Q: What surface of the target does this binder cover?

A: The target is a HIRAN domain-containing protein from Flammeovirga. The helical minibinder covers its N-terminal loop, a leucine-bearing helix and neighboring strands and loops, where hydrophobic side chains lie among glutamates. All structures and changes in binding described here are computed, and none is confirmed by experiment.

Q: The target sequence is: MVKPFTHSEEKDLLSNLSRTLLFEGFVAGFQYYSDKDTEWGIMRQPIKLVRNSANEYDEFATAVFAGNRMIGYVPREVSKSIAEKLESEEVIEAELVEVDPSAPDQKKVFFRIWNYHYEETI

The starting binder is: MDLEKLTLMELIQAAIDFFFEKYGDEFKKVKEKLMKVVAEIIAERLERAKKKGKSKKTLLKKATAYGVVFYETGEIREIAEELQ

Predicted structure:
Amino acid sequence: MVKPFTHSEEKDLLSNLSRTLLFEGFVAGFQYYSDKDTEWGIMRQPIKLVRNSANEYDEFATAVFAGNRMIGYVPREVSKSIAEKLESEEVIEAELVEVDPSAPDQKKVFFRIWNYHYEETI
Amino acid sequence: MDLEKLTLMELIQAAIDFFFEKYGDEFKKVKEKLMKVVAEIIAERLERAKKKGKSKKTLLKKATAYGVVFYETGEIREIAEELQ
Repeated sequence: MVKPFTHSEEKDLLSNLSRTLLFEGFVAGFQYYSDKDTEWGIMRQPIKLVRNSANEYDEFATAVFAGNRMIGYVPREVSKSIAEKLESEEVIEAELVEVDPSAPDQKKVFFRIWNYHYEETI
Repeated sequence: MDLEKLTLMELIQAAIDFFFEKYGDEFKKVKEKLMKVVAEIIAERLERAKKKGKSKKTLLKKATAYGVVFYETGEIREIAEELQ
């Protein structure tokens, strides 16, 4: 098997990965995707961002999934900037931060969107 | 090693081999299938960088970054569970 990295490069690839916060806030429209079991099922699931360019109401829409379950959208106020990042060559991924069952539906699911990048190295 | 001699899939495979050498023990039963699925996802994510003419070194670094991120977010574990 080809070894593409020196030992020094391997250490850099594992330790120099950084991230910049692009957005933090609440999942939009959660009330339309939730049911009594949804809040329990999403607390430890990975978050996926899926472009929905066919969305009739927002051409920049990005769906938010917890595991295989759609739970809402990226809020409209950042939808264009996030869509542009997702369609770029940059490494963009999201994380679930908190699910608060006692909050109003609009404030039940808090998440962050990160841009991952390597810091400049030798 | 001359990275410019490698195809994109060879680069992705190298990144995945590196990653699974470090983190692959917990996925031993599904390792081959898991590596194939992860490689396909990473190839899709690198499509734009490839079309923009990014260097093979840059593509290799991005492939490795996706592997690390997918592991830390639990995506690789979720895929492994679906394969079992």

What does Met1→Phe do in the binder?

A: Met1, in a loop, only grazes target Val2 and Lys3. The variant is predicted to bind more weakly than the parent, meaning the best design so far. It has no reliable pose, so contacts cannot explain why.

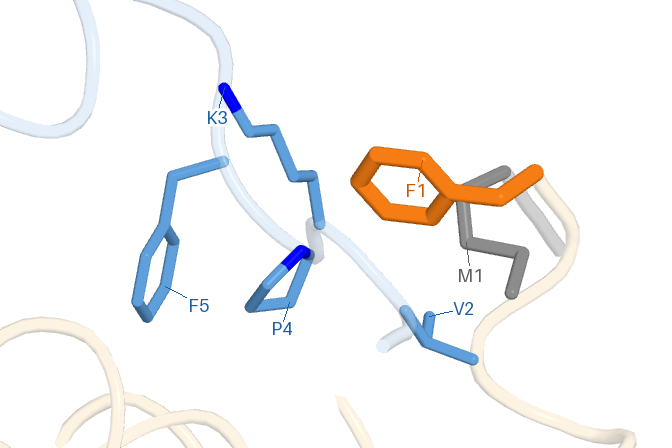
Met1→Phe is overlaid on the parent's pose near target Val2, Lys3, Pro4 and Phe5, with the old side chain gray, the new one orange and target residues blue. Throughout, dashed lines are the polar contacts of just the one model drawn; the text follows the consensus of the predictions, so the two can differ.

Q: What about Tyr23→Trp with Leu60→Tyr?

A: Tyr23 in helix 1 brushes target Leu14, and Leu60 in helix 3 rests on target Pro4 and Phe5. Weaker binding is predicted, with no dependable placement. The larger rings may crowd the interface, but neither swap can be singled out.

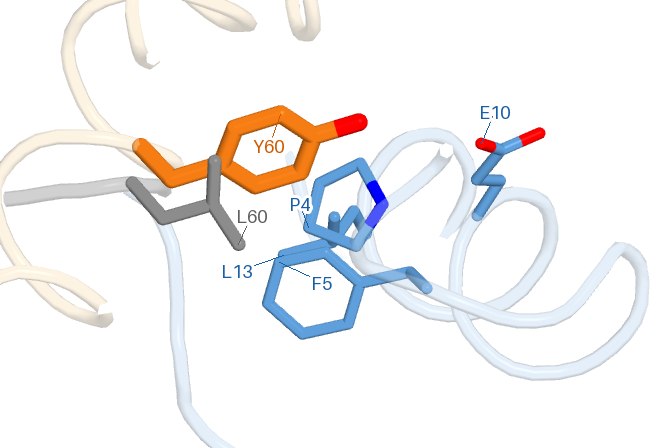
Leu60→Tyr is shown with target Pro4, Phe5, Glu10 and Leu13.

Q: And Glu82→Asp?

A: Glu82 in helix 4 hydrogen-bonds to target Asn68. Predicted binding is about the same, so the parent stays. The shorter aspartate loses that bond, and binder Phe18 leaves target Phe5, suggesting that neither contact matters much.

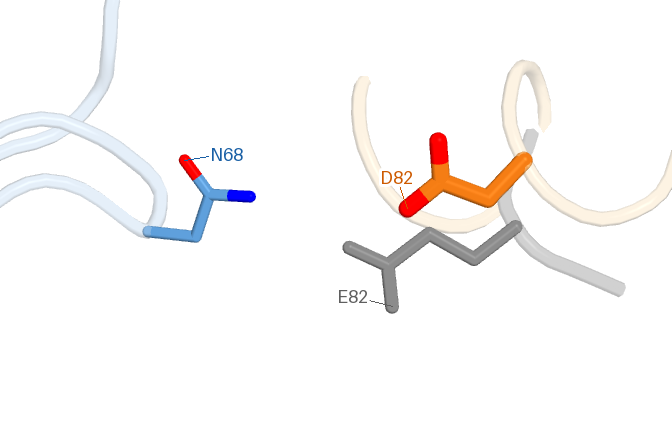
Glu82→Asp is shown with target Asn68.

Q: How does the trial of Val69→Gly with Glu82→Lys go?

A: Val69 in helix 3 lies against target Glu93 and Tyr116, while Glu82 has its bond to target Asn68. This variant is predicted to bind more tightly and becomes the parent. Gly69 hardly reaches the old partners, and Lys82 has no stable contact. However, binder Ala65 now meets target Val91, and binder Glu72 gains a salt bridge to target Arg19 and a hydrogen bond to target Tyr116. Removing the valine side chain may let helix 3 settle closer, though the swaps are not tested separately.

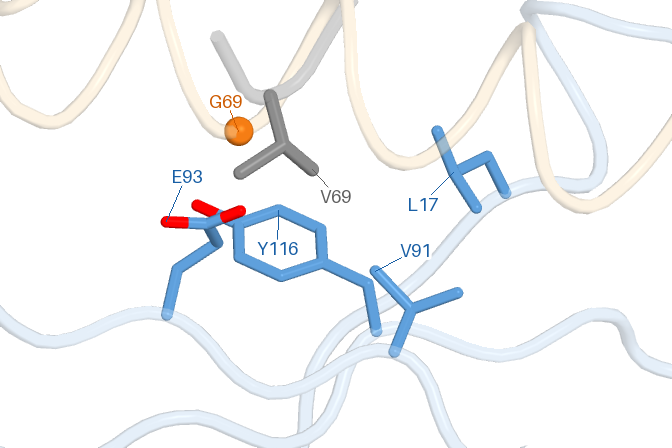
Val69→Gly is shown with target Leu17, Val91, Glu93 and Tyr116.

Q: What comes of Glu21→Gln with Lys62→Arg?

A: Glu21 in helix 1 forms a salt bridge with target Lys3. Lys62 in helix 3 touches target Val91 and Glu89, hydrogen-bonding to the latter's backbone. The prediction is essentially unchanged, and neither swap is kept. Gln21 loses the bridge, while Arg62 makes the same contacts as lysine, as another long, positive side chain might.

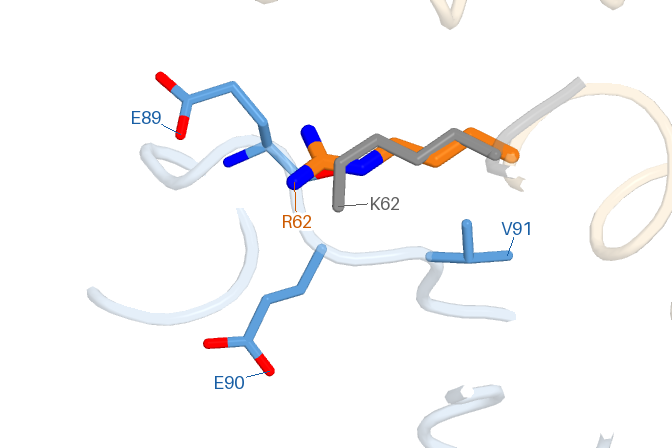
Lys62→Arg is shown with target Glu89, Glu90 and Val91.

Q: And Lys57→Val?

A: Lys57 in helix 3 has no lasting target contact. The variant is predicted to bind far more weakly. Val57 skims target Glu120, and binder Glu78 loses target Pro46, which hardly explains so large a drop. Valine's poor fit to helices, or the loss of positive charge near an acidic surface, may contribute.

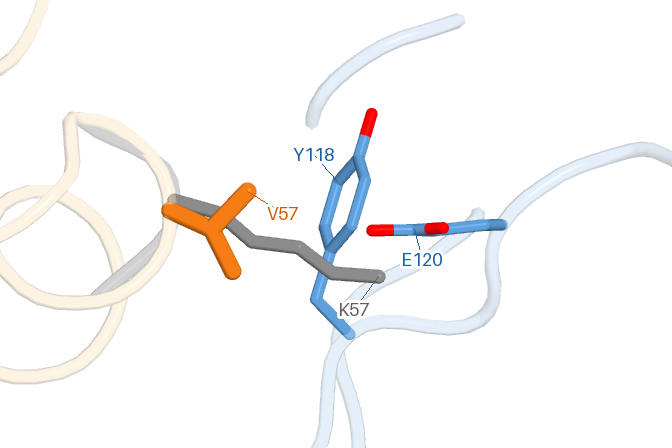
Lys57→Val is shown near target Tyr118 and Glu120, with the parent overlaid on the variant's pose.

Q: What does reversing a charge with Glu72→Arg do?

A: Glu72 in helix 3 pairs with target Arg19 and hydrogen-bonds to target Tyr116. Predicted binding weakens. Arg72 loses both interactions and puts a positive charge beside that target arginine, so repulsion is a likely cause.

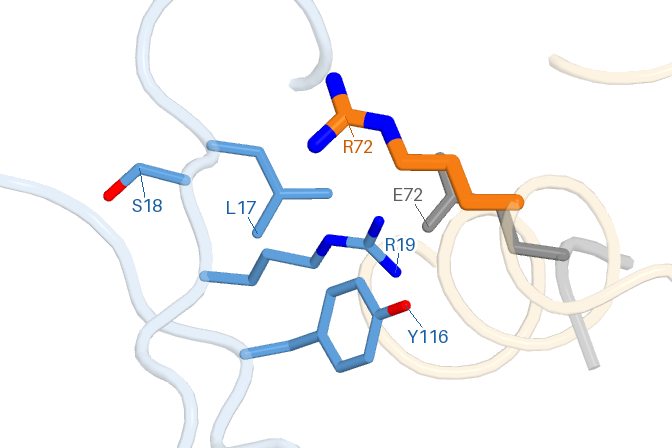
Glu72→Arg is shown with target Leu17, Ser18, Arg19 and Tyr116.

Q: How about Ala49→Ser with Tyr66→Glu?

A: Ala49 in helix 2 touches target Glu89, and Tyr66 in helix 3 covers target Val91 and Glu93. Together the swaps give much weaker predicted binding and no trustworthy pose. Trading a ring for an acid beside a target glutamate could cost packing and add repulsion, although the serine may share the blame.

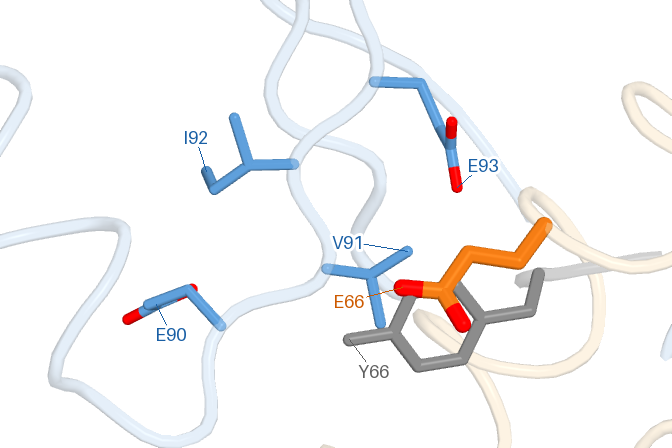
Tyr66→Glu is overlaid on the parent's pose near target Glu90, Val91, Ile92 and Glu93.

Q: And Leu3→Ile with Thr73→Leu?

A: Leu3, in a loop, contacts target Pro4, and Thr73 in helix 3 contacts target Glu95. This design is predicted to bind far more weakly. Its placement is uncertain, leaving both the cause and each swap's share unresolved.

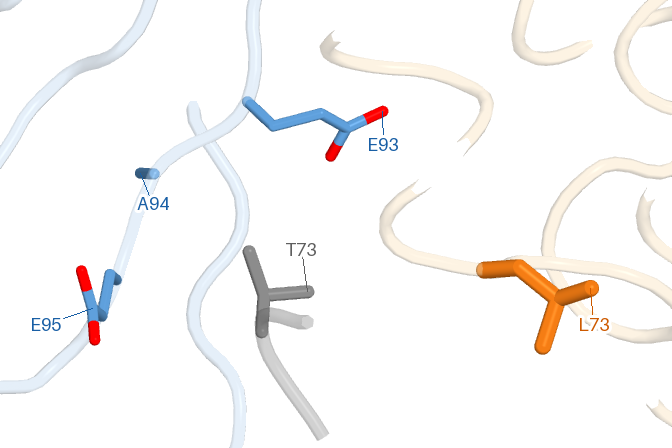
Thr73→Leu is overlaid on the parent's pose near target Glu93, Ala94 and Glu95.

Q: What happens with Tyr23→Gln?

A: Tyr23 makes only glancing contact with target Leu14. A large loss of binding is predicted, and no clear pose emerges. So faint a contact does not account for that; perhaps the ring supports the binder's own fold.

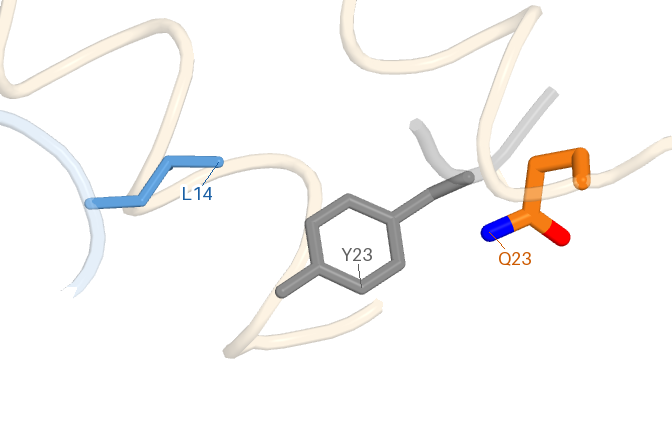
Tyr23→Gln is overlaid on the parent's pose near target Leu14.

Q: And Phe18→Ala?

A: Phe18 in helix 1 leans on target Glu10 and Leu14. The variant is predicted to bind about as tightly as the parent, which stays. Ala18 retains only target Glu10, so the ring appears dispensable despite lying in the interface.

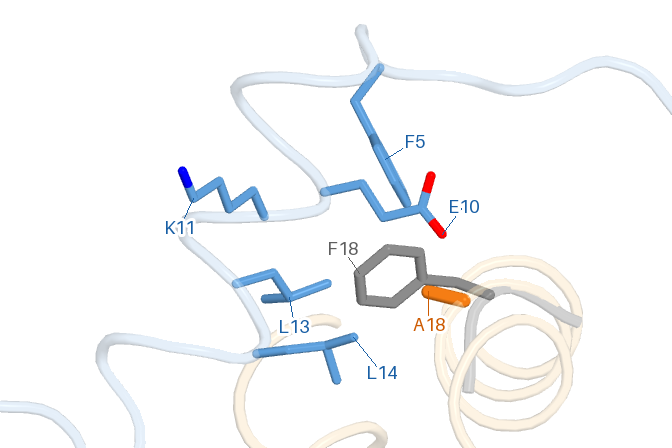
Phe18→Ala is shown with target Phe5, Glu10, Leu13 and Leu14.

Q: What does Thr64→Val change?

A: Thr64 in helix 3 sits against target Leu13. Tighter binding is predicted, and the swap is carried forward. Val64 touches the same leucine, binder Met1 and Phe18 pick up target Phe5, and binder Lys22 bridges to target Glu10. Valine has a methyl in place of threonine's hydroxyl, which probably suits the hydrophobic neighbor without demanding much more room.

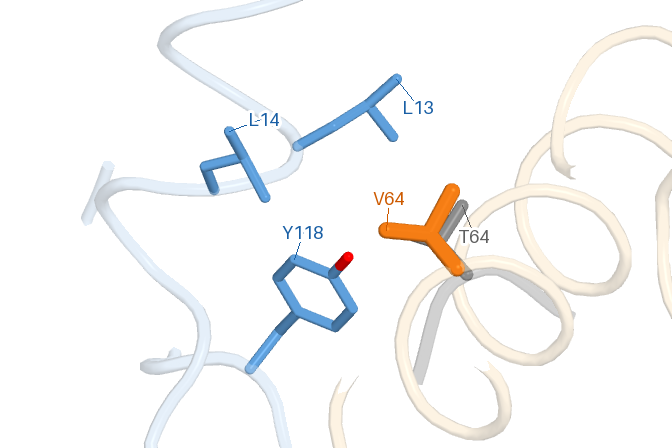
Thr64→Val is shown with target Leu13, Leu14 and Tyr118.

Q: And Arg45→Ala?

A: Arg45 in helix 2 forms a salt bridge with target Glu93. Computed binding holds level, and the parent is retained. Ala45 has no consistent partner. The bridge may add little because pairing charges also costs them favorable contact with water.

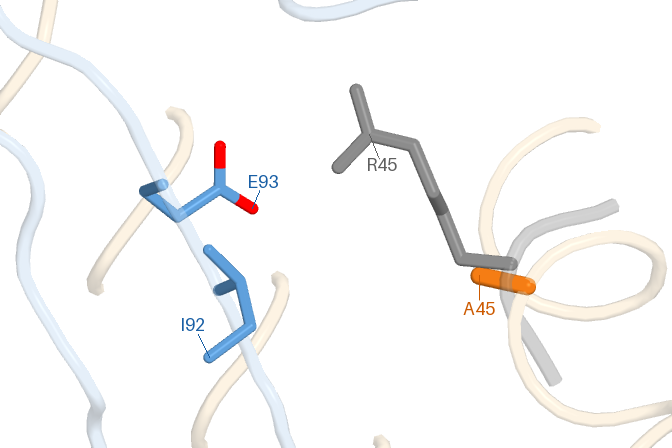
Arg45→Ala is shown with target Ile92 and Glu93.

Q: How does Phe18→Ile fare?

A: In this parent, Phe18 touches target Phe5, Glu10, Leu13 and Leu14. Little change is predicted, and the swap is not adopted. Ile18 keeps those partners except Leu13, while a few contacts elsewhere drop away, including binder Lys22's salt bridge. As with alanine, the position seems tolerant.

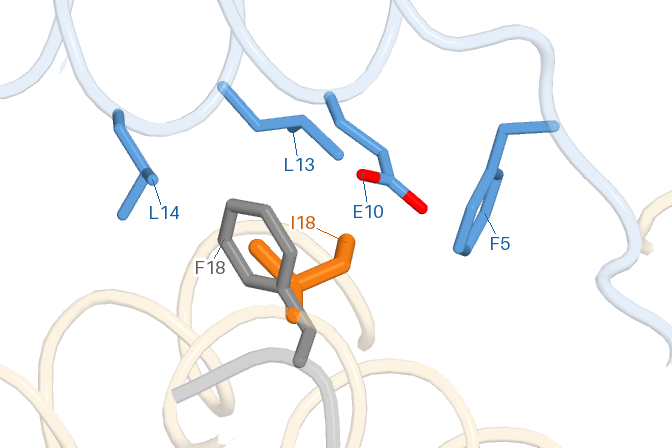
Phe18→Ile is shown with target Phe5, Glu10, Leu13 and Leu14.

Q: What about Glu78→Lys?

A: Glu78 in helix 4 rests against target Arg44 and Pro46. The variant is predicted to bind more tightly and takes over as parent. Lys78 lies along target Arg44 and Gln45 and hydrogen-bonds to the latter's backbone. Binder Glu75 gains a bond to the backbone of target Ile47 and is no longer close to the like charge of target Glu93. Binder Glu44 also pairs with target Lys48, and binder Lys82 meets target Pro46. The benefit may come from helix 4 seating better as a whole.

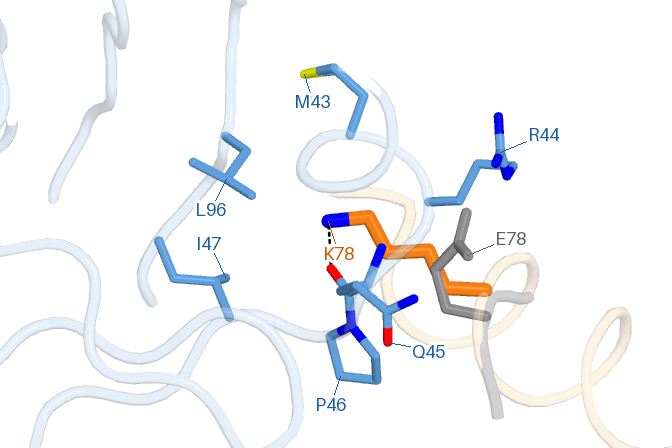
Glu78→Lys is shown with target Arg44, Gln45, Pro46 and Ile47.

Q: And the trial of Glu21→Trp with Glu72→Gln?

A: Glu21 touches target Lys3 and sits near the like charge of target Glu10, while Glu72 engages target Arg19 and Tyr116. Predicted binding is comparable, so the parent stands. Trp21 spreads over target Met1, Lys3, Pro4 and Glu10. Gln72 keeps the hydrogen bond to the tyrosine but loses the salt bridge. Added packing may offset that loss, or both swaps may matter little.

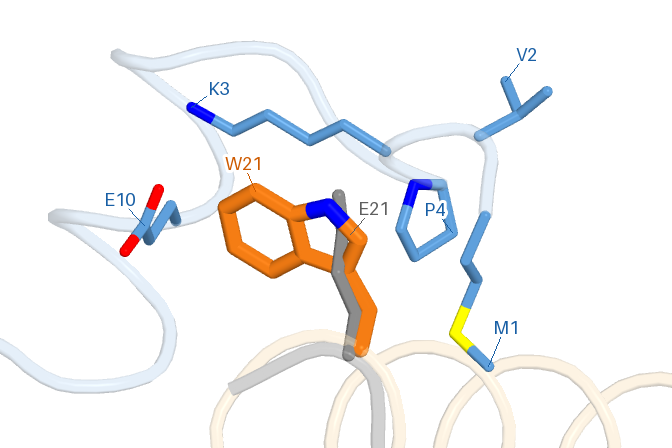
Glu21→Trp is shown with target Met1, Lys3, Pro4 and Glu10.

Q: What follows from Ala65→Ile with Lys78→Ser?

A: Ala65 in helix 3 nestles against target Leu17 and Val91, and Lys78 engages target Arg44 and Gln45. The design is predicted to bind much more weakly. Ile65 adds target Tyr116, His117 and Tyr118 to its contacts, while Ser78 loses the backbone bond and touches only target Pro46. The extra bulk could displace helix 3, or the lost bond could be costly; this trial cannot separate them.

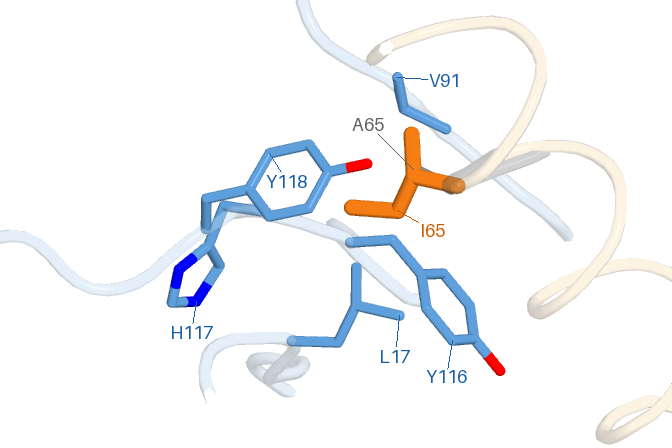
Ala65→Ile is shown with target Leu17, Val91, Tyr116, His117 and Tyr118.

Q: And Glu72→Ala with Lys78→Arg?

A: Glu72 holds target Arg19 and Tyr116, and Lys78 bonds to the backbone of target Gln45. The prediction is for weaker binding. Ala72 scarcely reaches its neighbors, while Arg78 hydrogen-bonds to the backbones of target Met43 and Leu96. Losing the glutamate's polar contacts plausibly outweighs those new bonds, though the arginine's own effect is unknown.

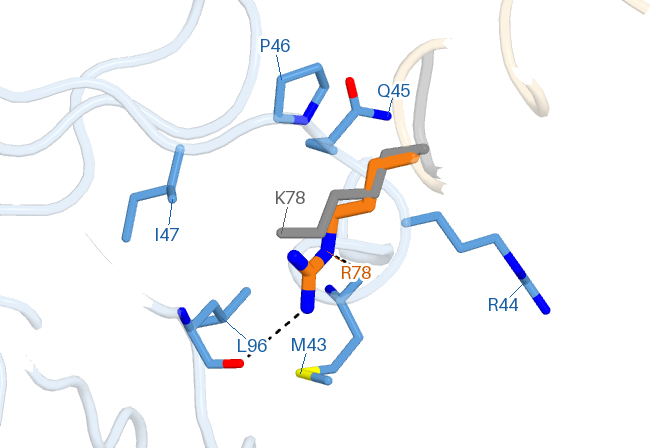
Lys78→Arg is shown with target Met43, Arg44, Gln45, Pro46 and Leu96.

Q: Which design ranks highest overall?

A: The one carrying Thr64→Val, Val69→Gly, Glu78→Lys and Glu82→Lys, which is predicted to bind far more tightly than the start and has a confidently modelled interface. Its sequence is: MDLEKLTLMELIQAAIDFFFEKYGDEFKKVKEKLMKVVAEIIAERLERAKKKGKSKKTLLKKAVAYGVGFYETGEIRKIAEKLQ

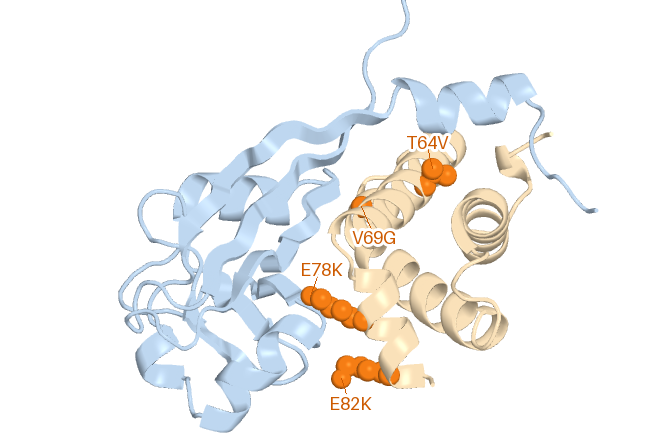
The final complex is shown with the target pale blue, the binder pale orange and side chains that differ from the start as orange spheres.

Q: What does this target want from a binder?

A: The predictions favor a close-fitting helix 3, with hydrophobic Val64 against target Leu13 and a hydrogen-bonding side chain at 72 facing target Tyr116; glutamate there also complements target Arg19. Paired swaps suggest, less firmly, small residues at binder positions 65 and 69 and an aromatic ring at 66 over target Val91. In helix 4, the predictions favor Lys78 reaching the backbone of target Gln45.

Binder positions 18 and 45 look tolerant. The predictions disfavor arginine at 72, phenylalanine at 1, valine at 57 and replacing Tyr23, so even a residue with little target contact is not necessarily free to change.